# Editing a minibinder against a DUF547 domain-containing protein

The target is a DUF547 domain-containing protein from Bacteroidota.

Target sequence: MKNLLVLLLFVFPYLIKAQPSHEAFDMLLKKHVDTNGGVNYKAFKSDETPLNDYLVEMMIDPPTRDWSDHEKLAYWINVYNALTIQLVLKYYPIESIKDIGASIQIPFVNTPWDIECFEIEDGKELSLNNIEHGIIRKDFEEPRIHFALVCAAVSCPKLLNEAYDPARLDRQLTAQTKAFLANTSKNKISSDRLELSKLFNWYGGDFRKNGSLIDFLNPYTTVKIDANAKTSFLDYDWRLNEQ

Starting binder: LDFDFDDDDDDDDERLRRAMFKMRVGFRALRSGYLSPAVEEEIRRGKARYQRRFGGDPRFRRFMRREARDQ

This is the structural model for those sequences.
Amino acid sequence: MKNLLVLLLFVFPYLIKAQPSHEAFDMLLKKHVDTNGGVNYKAFKSDETPLNDYLVEMMIDPPTRDWSDHEKLAYWINVYNALTIQLVLKYYPIESIKDIGASIQIPFVNTPWDIECFEIEDGKELSLNNIEHGIIRKDFEEPRIHFALVCAAVSCPKLLNEAYDPARLDRQLTAQTKAFLANTSKNKISSDRLELSKLFNWYGGDFRKNGSLIDFLNPYTTVKIDANAKTSFLDYDWRLNEQ
Amino acid sequence: LDFDFDDDDDDDDERLRRAMFKMRVGFRALRSGYLSPAVEEEIRRGKARYQRRFGGDPRFRRFMRREARDQ
């Protein structure tokens, strides 16, 4: 005789919508991305089918009002990074993501990040720029997303070799922030001088909501940065983040 | 894939619009040729369920005819 608990578990899915799983993307990242964020794009191209499967699932099962902020944010970060990888794989081999599309590119008009690639309800299709600026930056007050959203470039924050998970999201974002600031090829930080990634210039307002840029940085660095430290910005290397 | 999800607050027009959206995504993905057989089968099962549920609605029939023509 089946007990009532077992019967309720089989009926319960119609009352509580299950969220889509990020496991397929997690497995692809573990397989093709090293601990430094270098991607084996050649091998990843052979696994393009499970990446496409994952993105279809994400389009069909979008976030609903019932989702927590961490669940929504993890979903959009994973979708953004999966779409970035998909775009690179579509044109691979390439030397840079910037080589995709027009030879003259105007920001927010015709760059690779403006290519519409993700269907939503209302008959609209989102670009990477729509997701980053229209959803993630608009709907979440979380400056650490800039160290999680990758642009497939050497100077970008490392691509995490696992999917973002709602339960671990804060720890994952903290680890990504610390790793980015500690990488001396991308940031050179001392007590009186900052040579920072251009990310801090491009998104400067996001880092100043609760104090100065230096106030934002200090919790994530091992060096105590003086309030009057001089700031400059390093050149940004757009070559593909390939192993 | 969640082709069967119904929100208690949805009206019939919202359910139909969501079904047509999911079918458009599914048909585009099937045409790509880059899906696993398992995901292709899930999309086909979703199509069969939505045809049973909405097949009497003229908006759904018009949508499905349009999608078949675009194949």

Every structure and binding outcome here is computed, not measured.

## L1V and R28E

After L1V and R28E, how does the binder compare with the start? It is predicted to bind far worse. Originally, L1 in the opening loop rests against target E57 and I60, while R28 in helix 1 forms salt bridges with target E119 and E125. The edited binder has no reliable placement. Glutamate probably repels that acidic pair, though valine's shorter reach may also matter. The start remains the working design.

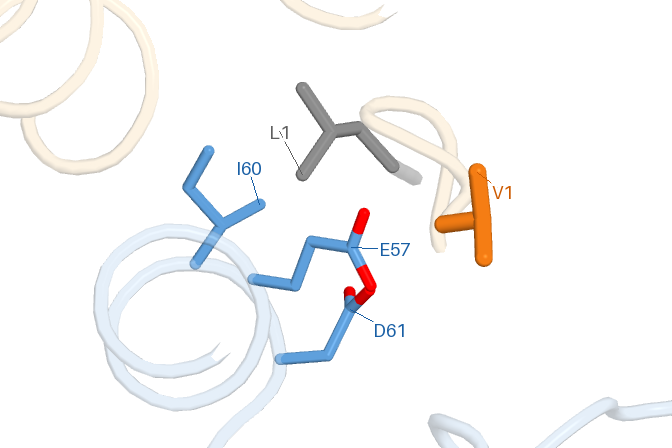
L1V beside target E57, I60 and D61, with the old side chain gray, the new one orange and target residues blue. Throughout, dashed lines are the polar contacts of just the one model drawn; some don't hold up in repeat predictions, and the text doesn't count them.

## F21L

What does F21L do to binding? It severely impairs predicted binding and is dropped. F21, in helix 1, lies against the target strand at E119, I120 and E121. With leucine, no convincing complex forms. Both side chains are hydrophobic, so the site may need the broad, flat ring of phenylalanine.

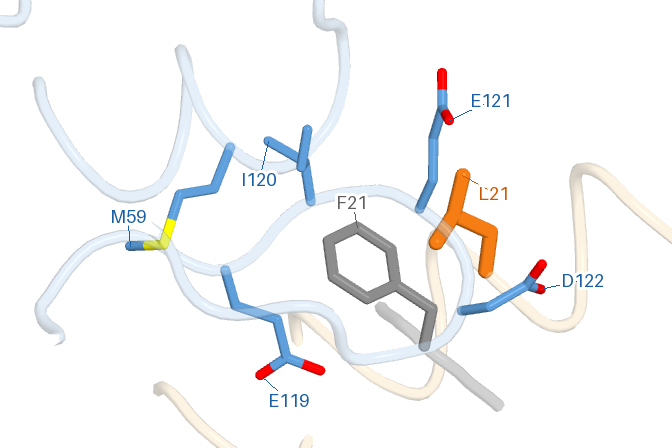
F21L with target M59 and E119 through D122.

## L1W and R28Q

Does binding survive L1W and R28Q intact? No, it is predicted to weaken greatly, and neither edit stays. The binder's position becomes uncertain. Glutamine cannot replace R28's salt bridges to target E119 and E125, and tryptophan may be too bulky where L1 meets target E57 and I60. Either edit could be responsible.

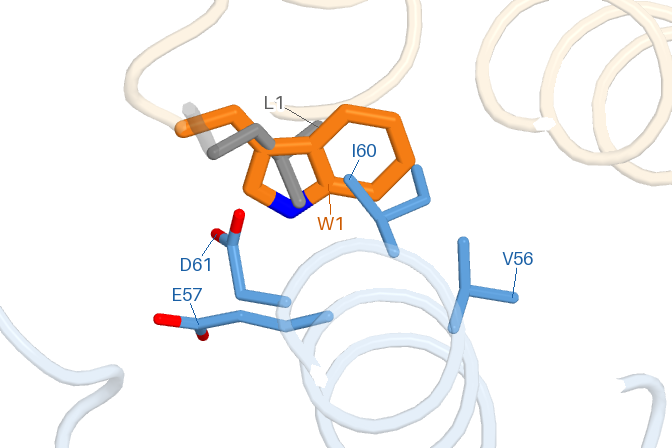
L1W with target V56, E57, I60 and D61.

## L35W

Does L35W raise, lower or preserve binding? It lowers predicted binding sharply, so leucine stays. L35, in the loop after helix 1, sits against N52 and D53 of a target helix. The variant finds no dependable fit, perhaps because the large indole ring crowds that surface.

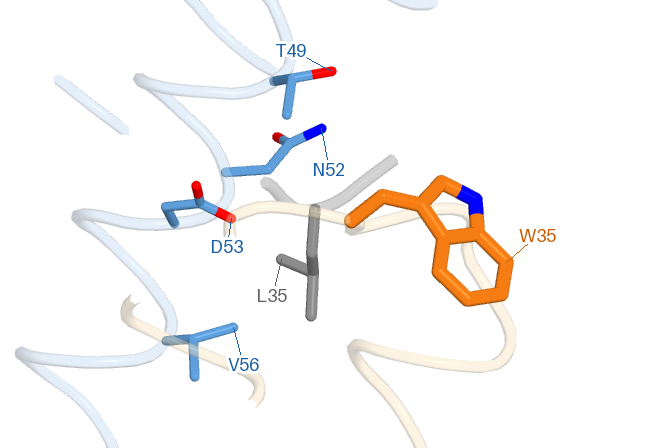
L35W with target T49, N52, D53 and V56.

## F3I and A29V

How does a binder with F3I and A29V compare with the working design? It is expected to bind far worse and is set aside. F3 in the opening loop touches target I60, and A29 in helix 1 touches target V56. The new contacts cannot be trusted. Valine might overfill alanine's space or strain the helix, and isoleucine might cover less than the ring does, but these effects cannot be separated.

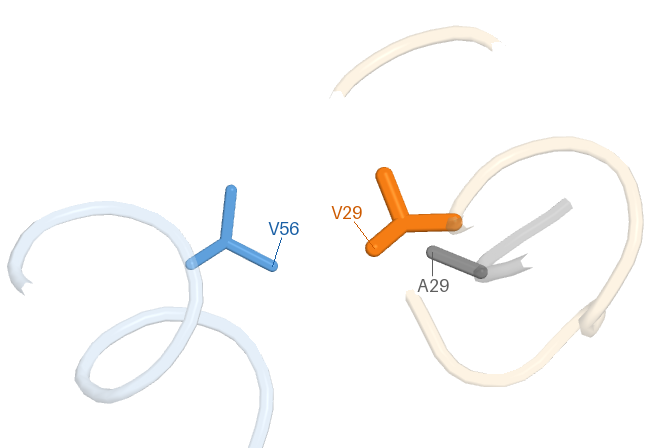
A29V with target V56.

## S36D

What is the effect of S36D? Predicted binding is heavily impaired, and serine is retained. S36, in the loop before helix 2, holds target D53 through backbone and side-chain hydrogen bonds. With aspartate, the binder has no clear seat on the target. A likely cause is the exchange of a hydroxyl donor for a negative charge facing another negative charge.

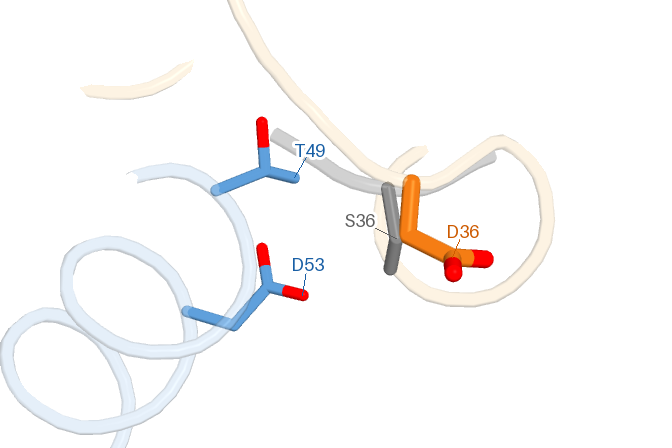
S36D laid onto the earlier design's pose, with target T49 and D53.

## Y34I and V39T

Does binding hold up under Y34I and V39T? Yes, and it is predicted to improve. In the loop between the helices, Y34 only grazes target T49 and N52. I34 nestles against target E48, T49 and N52, with a backbone hydrogen bond to the last. In helix 2, V39 merely touches target D53, whereas T39, similar in shape but bearing a hydroxyl, hydrogen-bonds to it.

The binder shifts, and its L35 loses contact with target N52. Closer loop packing and the added hydrogen bonds could both help, so neither edit takes sole credit. Both enter the working design.

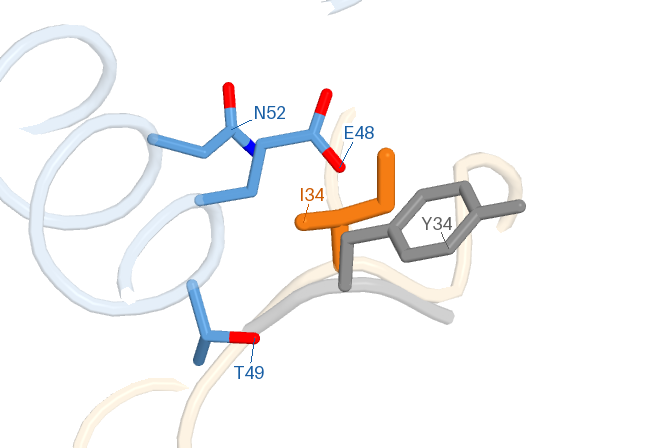
Y34I with target E48, T49 and N52.

## D2N

Does D2N strengthen binding, weaken it or leave it alone? It strengthens predicted binding and joins the working design. D2, in the opening loop, puts a negative charge near target D61. Neutral N2 settles against that residue, the binder shifts, and its L1 also reaches target V56. Since asparagine is about the size of aspartate, relief of repulsion is the likely explanation.

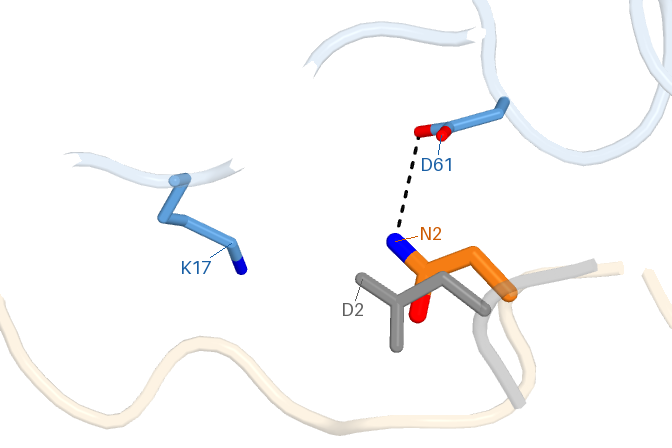
D2N with target K17 and D61.

## D10L and F21H

With D10L and F21H, how does the binder measure up to the working design? It is modelled to bind far worse, and both edits are discarded. Binder loop position 10 has no lasting target contact before or after. H21 keeps the ring's contacts with target E119, I120 and E121 and adds hydrogen bonds to the backbone of target M59 and I120. Binder R24 meets target G123, while binder R18 nears the like charge of target K17. The new bonds may not repay the cost of burying a more polar ring, though D10L could share the blame.

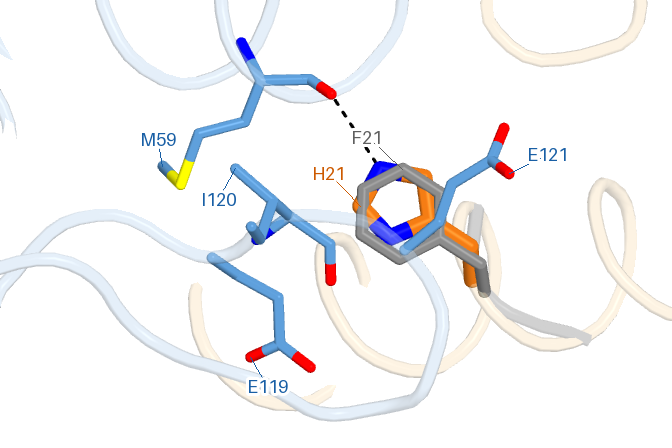
F21H with target M59, E119, I120 and E121.

## V25K and S36H

What becomes of binding with V25K and S36H? It is predicted to suffer greatly, so the working design stands. V25, in helix 1, fits against target M59, I60 and E119, and S36 hydrogen-bonds to target D53. No credible arrangement emerges after the edits. Lysine may force a long, charged chain into a largely hydrophobic patch, and histidine may be too large to bond as serine does.

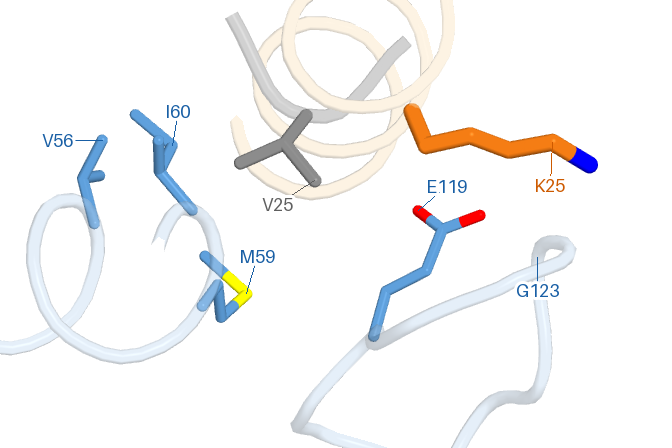
V25K with target V56, M59, I60, E119 and G123.

## F21R and I34F

Does binding come through F21R and I34F intact? No, computed binding is much weaker, and the pair is rejected. R21 hydrogen-bonds to the backbone of target M59, I60 and I120 and touches target P62, I120 and E121, but loses the ring's contact with target E119. F34 keeps target N52 while giving up E48 and T49.

Elsewhere, binder K22 gains a salt bridge to target D61, binder L35 regains target N52, and binder R18 loses its bridge to target E121. Poorer packing at either edited site may outweigh the added polar bonds.

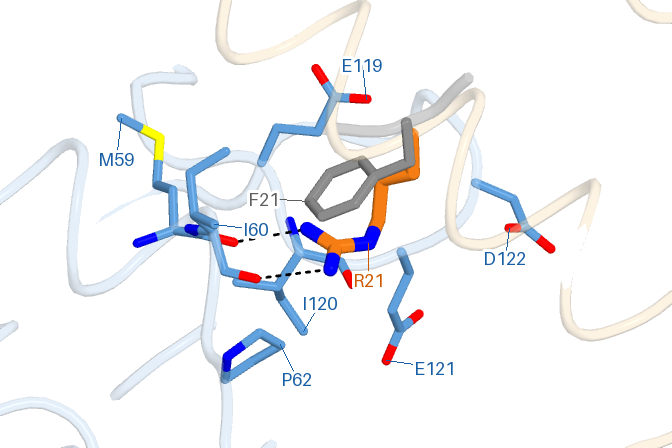
F21R with target M59, I60, P62 and E119 through D122.

## F3M and R17H

Do F3M and R17H raise, lower or preserve binding? They lower predicted binding steeply and are not kept. M3 touches target I60 as F3 does, and position 17 in helix 1 has no persistent contact either way. Binder L35 picks up target N52, while binder I34 loses target T49. These small changes do not explain so large a loss, though removing a positive charge near an acidic surface could contribute.

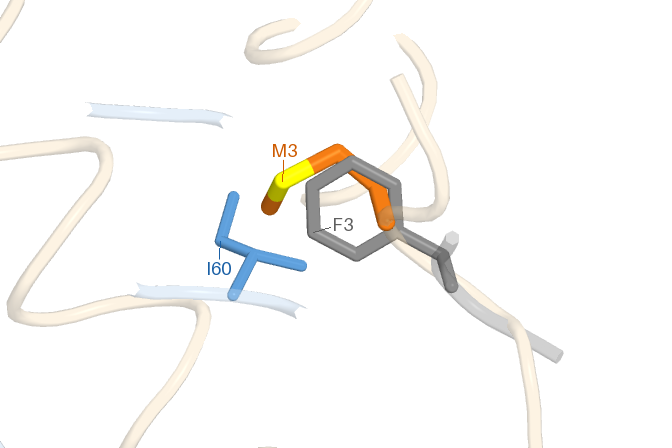
F3M with target I60.

## F21H

How does F21H alone compare with the working design? It is predicted to bind worse, so phenylalanine stays. H21 again keeps the strand contacts and hydrogen-bonds to the backbone of target M59 and I120. Binder K22 gains a salt bridge to target D61 as binder R18 loses its own to target E121.

This design isolates the histidine and suggests that a nonpolar ring is worth more here than extra hydrogen bonds. The larger loss alongside D10L implies that leucine adds a cost of its own, which direct contacts do not explain.

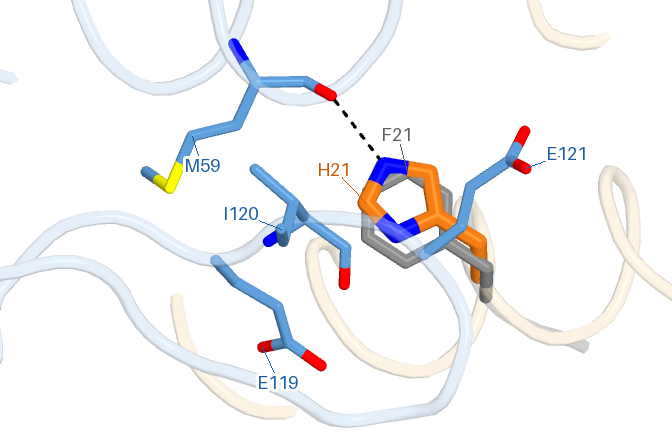
F21H beside target M59 and E119 through E121.

## F5L and D6L

How do F5L and D6L affect binding? They impair it in the prediction and are left out. Both lie in the opening loop. Position 5 has no stable target contact in either the working design or the variant. D6 touches target K17, a contact L6 lacks, and binder L1 also slips away from target V56. The edits may disturb how the loop lies, but their separate effects are unknown.

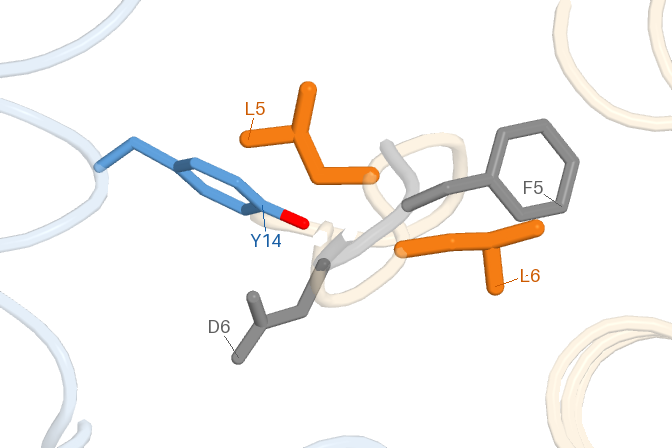
D6L and F5L with target Y14, the old binder laid onto the new pose.

## R18K and R28K

Does binding withstand R18K and R28K? Yes, it is expected to improve, and both helix 1 edits are kept. K28 preserves the salt bridges to target E119 and E125. K18 touches target E121 without the salt bridge R18 makes, and binder D6 moves near the like charge of target D61. The contacts do not account for the gain, though they suggest that lysine can supply the charge at position 28.

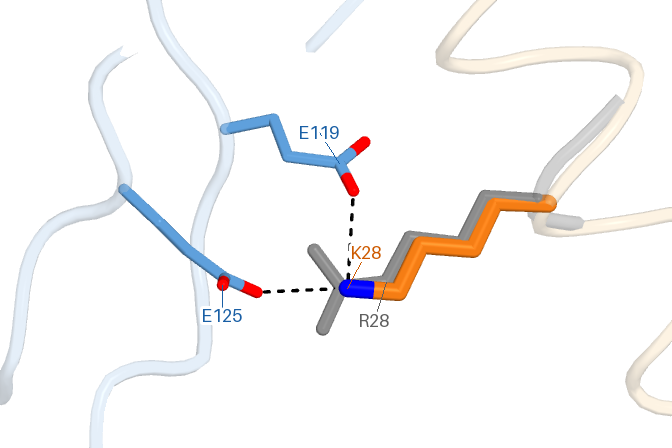
R28K with target E119 and E125.

## What this target wants

The best design carries D2N, R18K, R28K, Y34I and V39T. It is predicted to bind far better than the start, with a confidently modelled interface.

Final binder: LNFDFDDDDDDDDERLRKAMFKMRVGFKALRSGILSPATEEEIRRGKARYQRRFGGDPRFRRFMRREARDQ

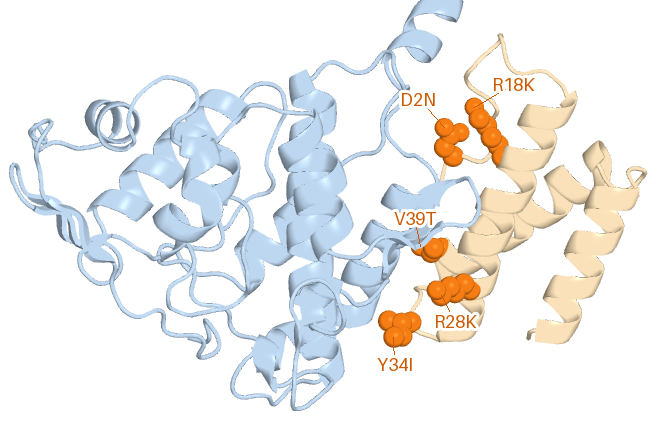
The final complex, with the target pale blue, the binder pale orange and side chains that differ from the start as orange spheres.

The predictions favor a closely fitted hydrophobic center on helix 1: phenylalanine at 21 against target M59 and E119 through E121, valine at 25 against target M59 and I60, and alanine at 29 against target V56. Binder L1 and F3 extend the cover over target I60. The evidence is firmest for F21, where both leucine and histidine fare worse as single edits.

Around that center, they favor partners for an acidic surface: a positive charge at binder position 28 for target E119 and E125, a neutral amide at 2 for target D61, and small hydroxyl side chains at 36 and 39 for target D53. In the connecting loop, they favor isoleucine at 34 and leucine at 35. Several of these preferences rest on paired edits and remain tentative.

The predictions argue against acidic side chains facing target carboxylates, bulky aromatics at binder positions 34 and 35, and polar or charged replacements in the hydrophobic center, even those that add hydrogen bonds.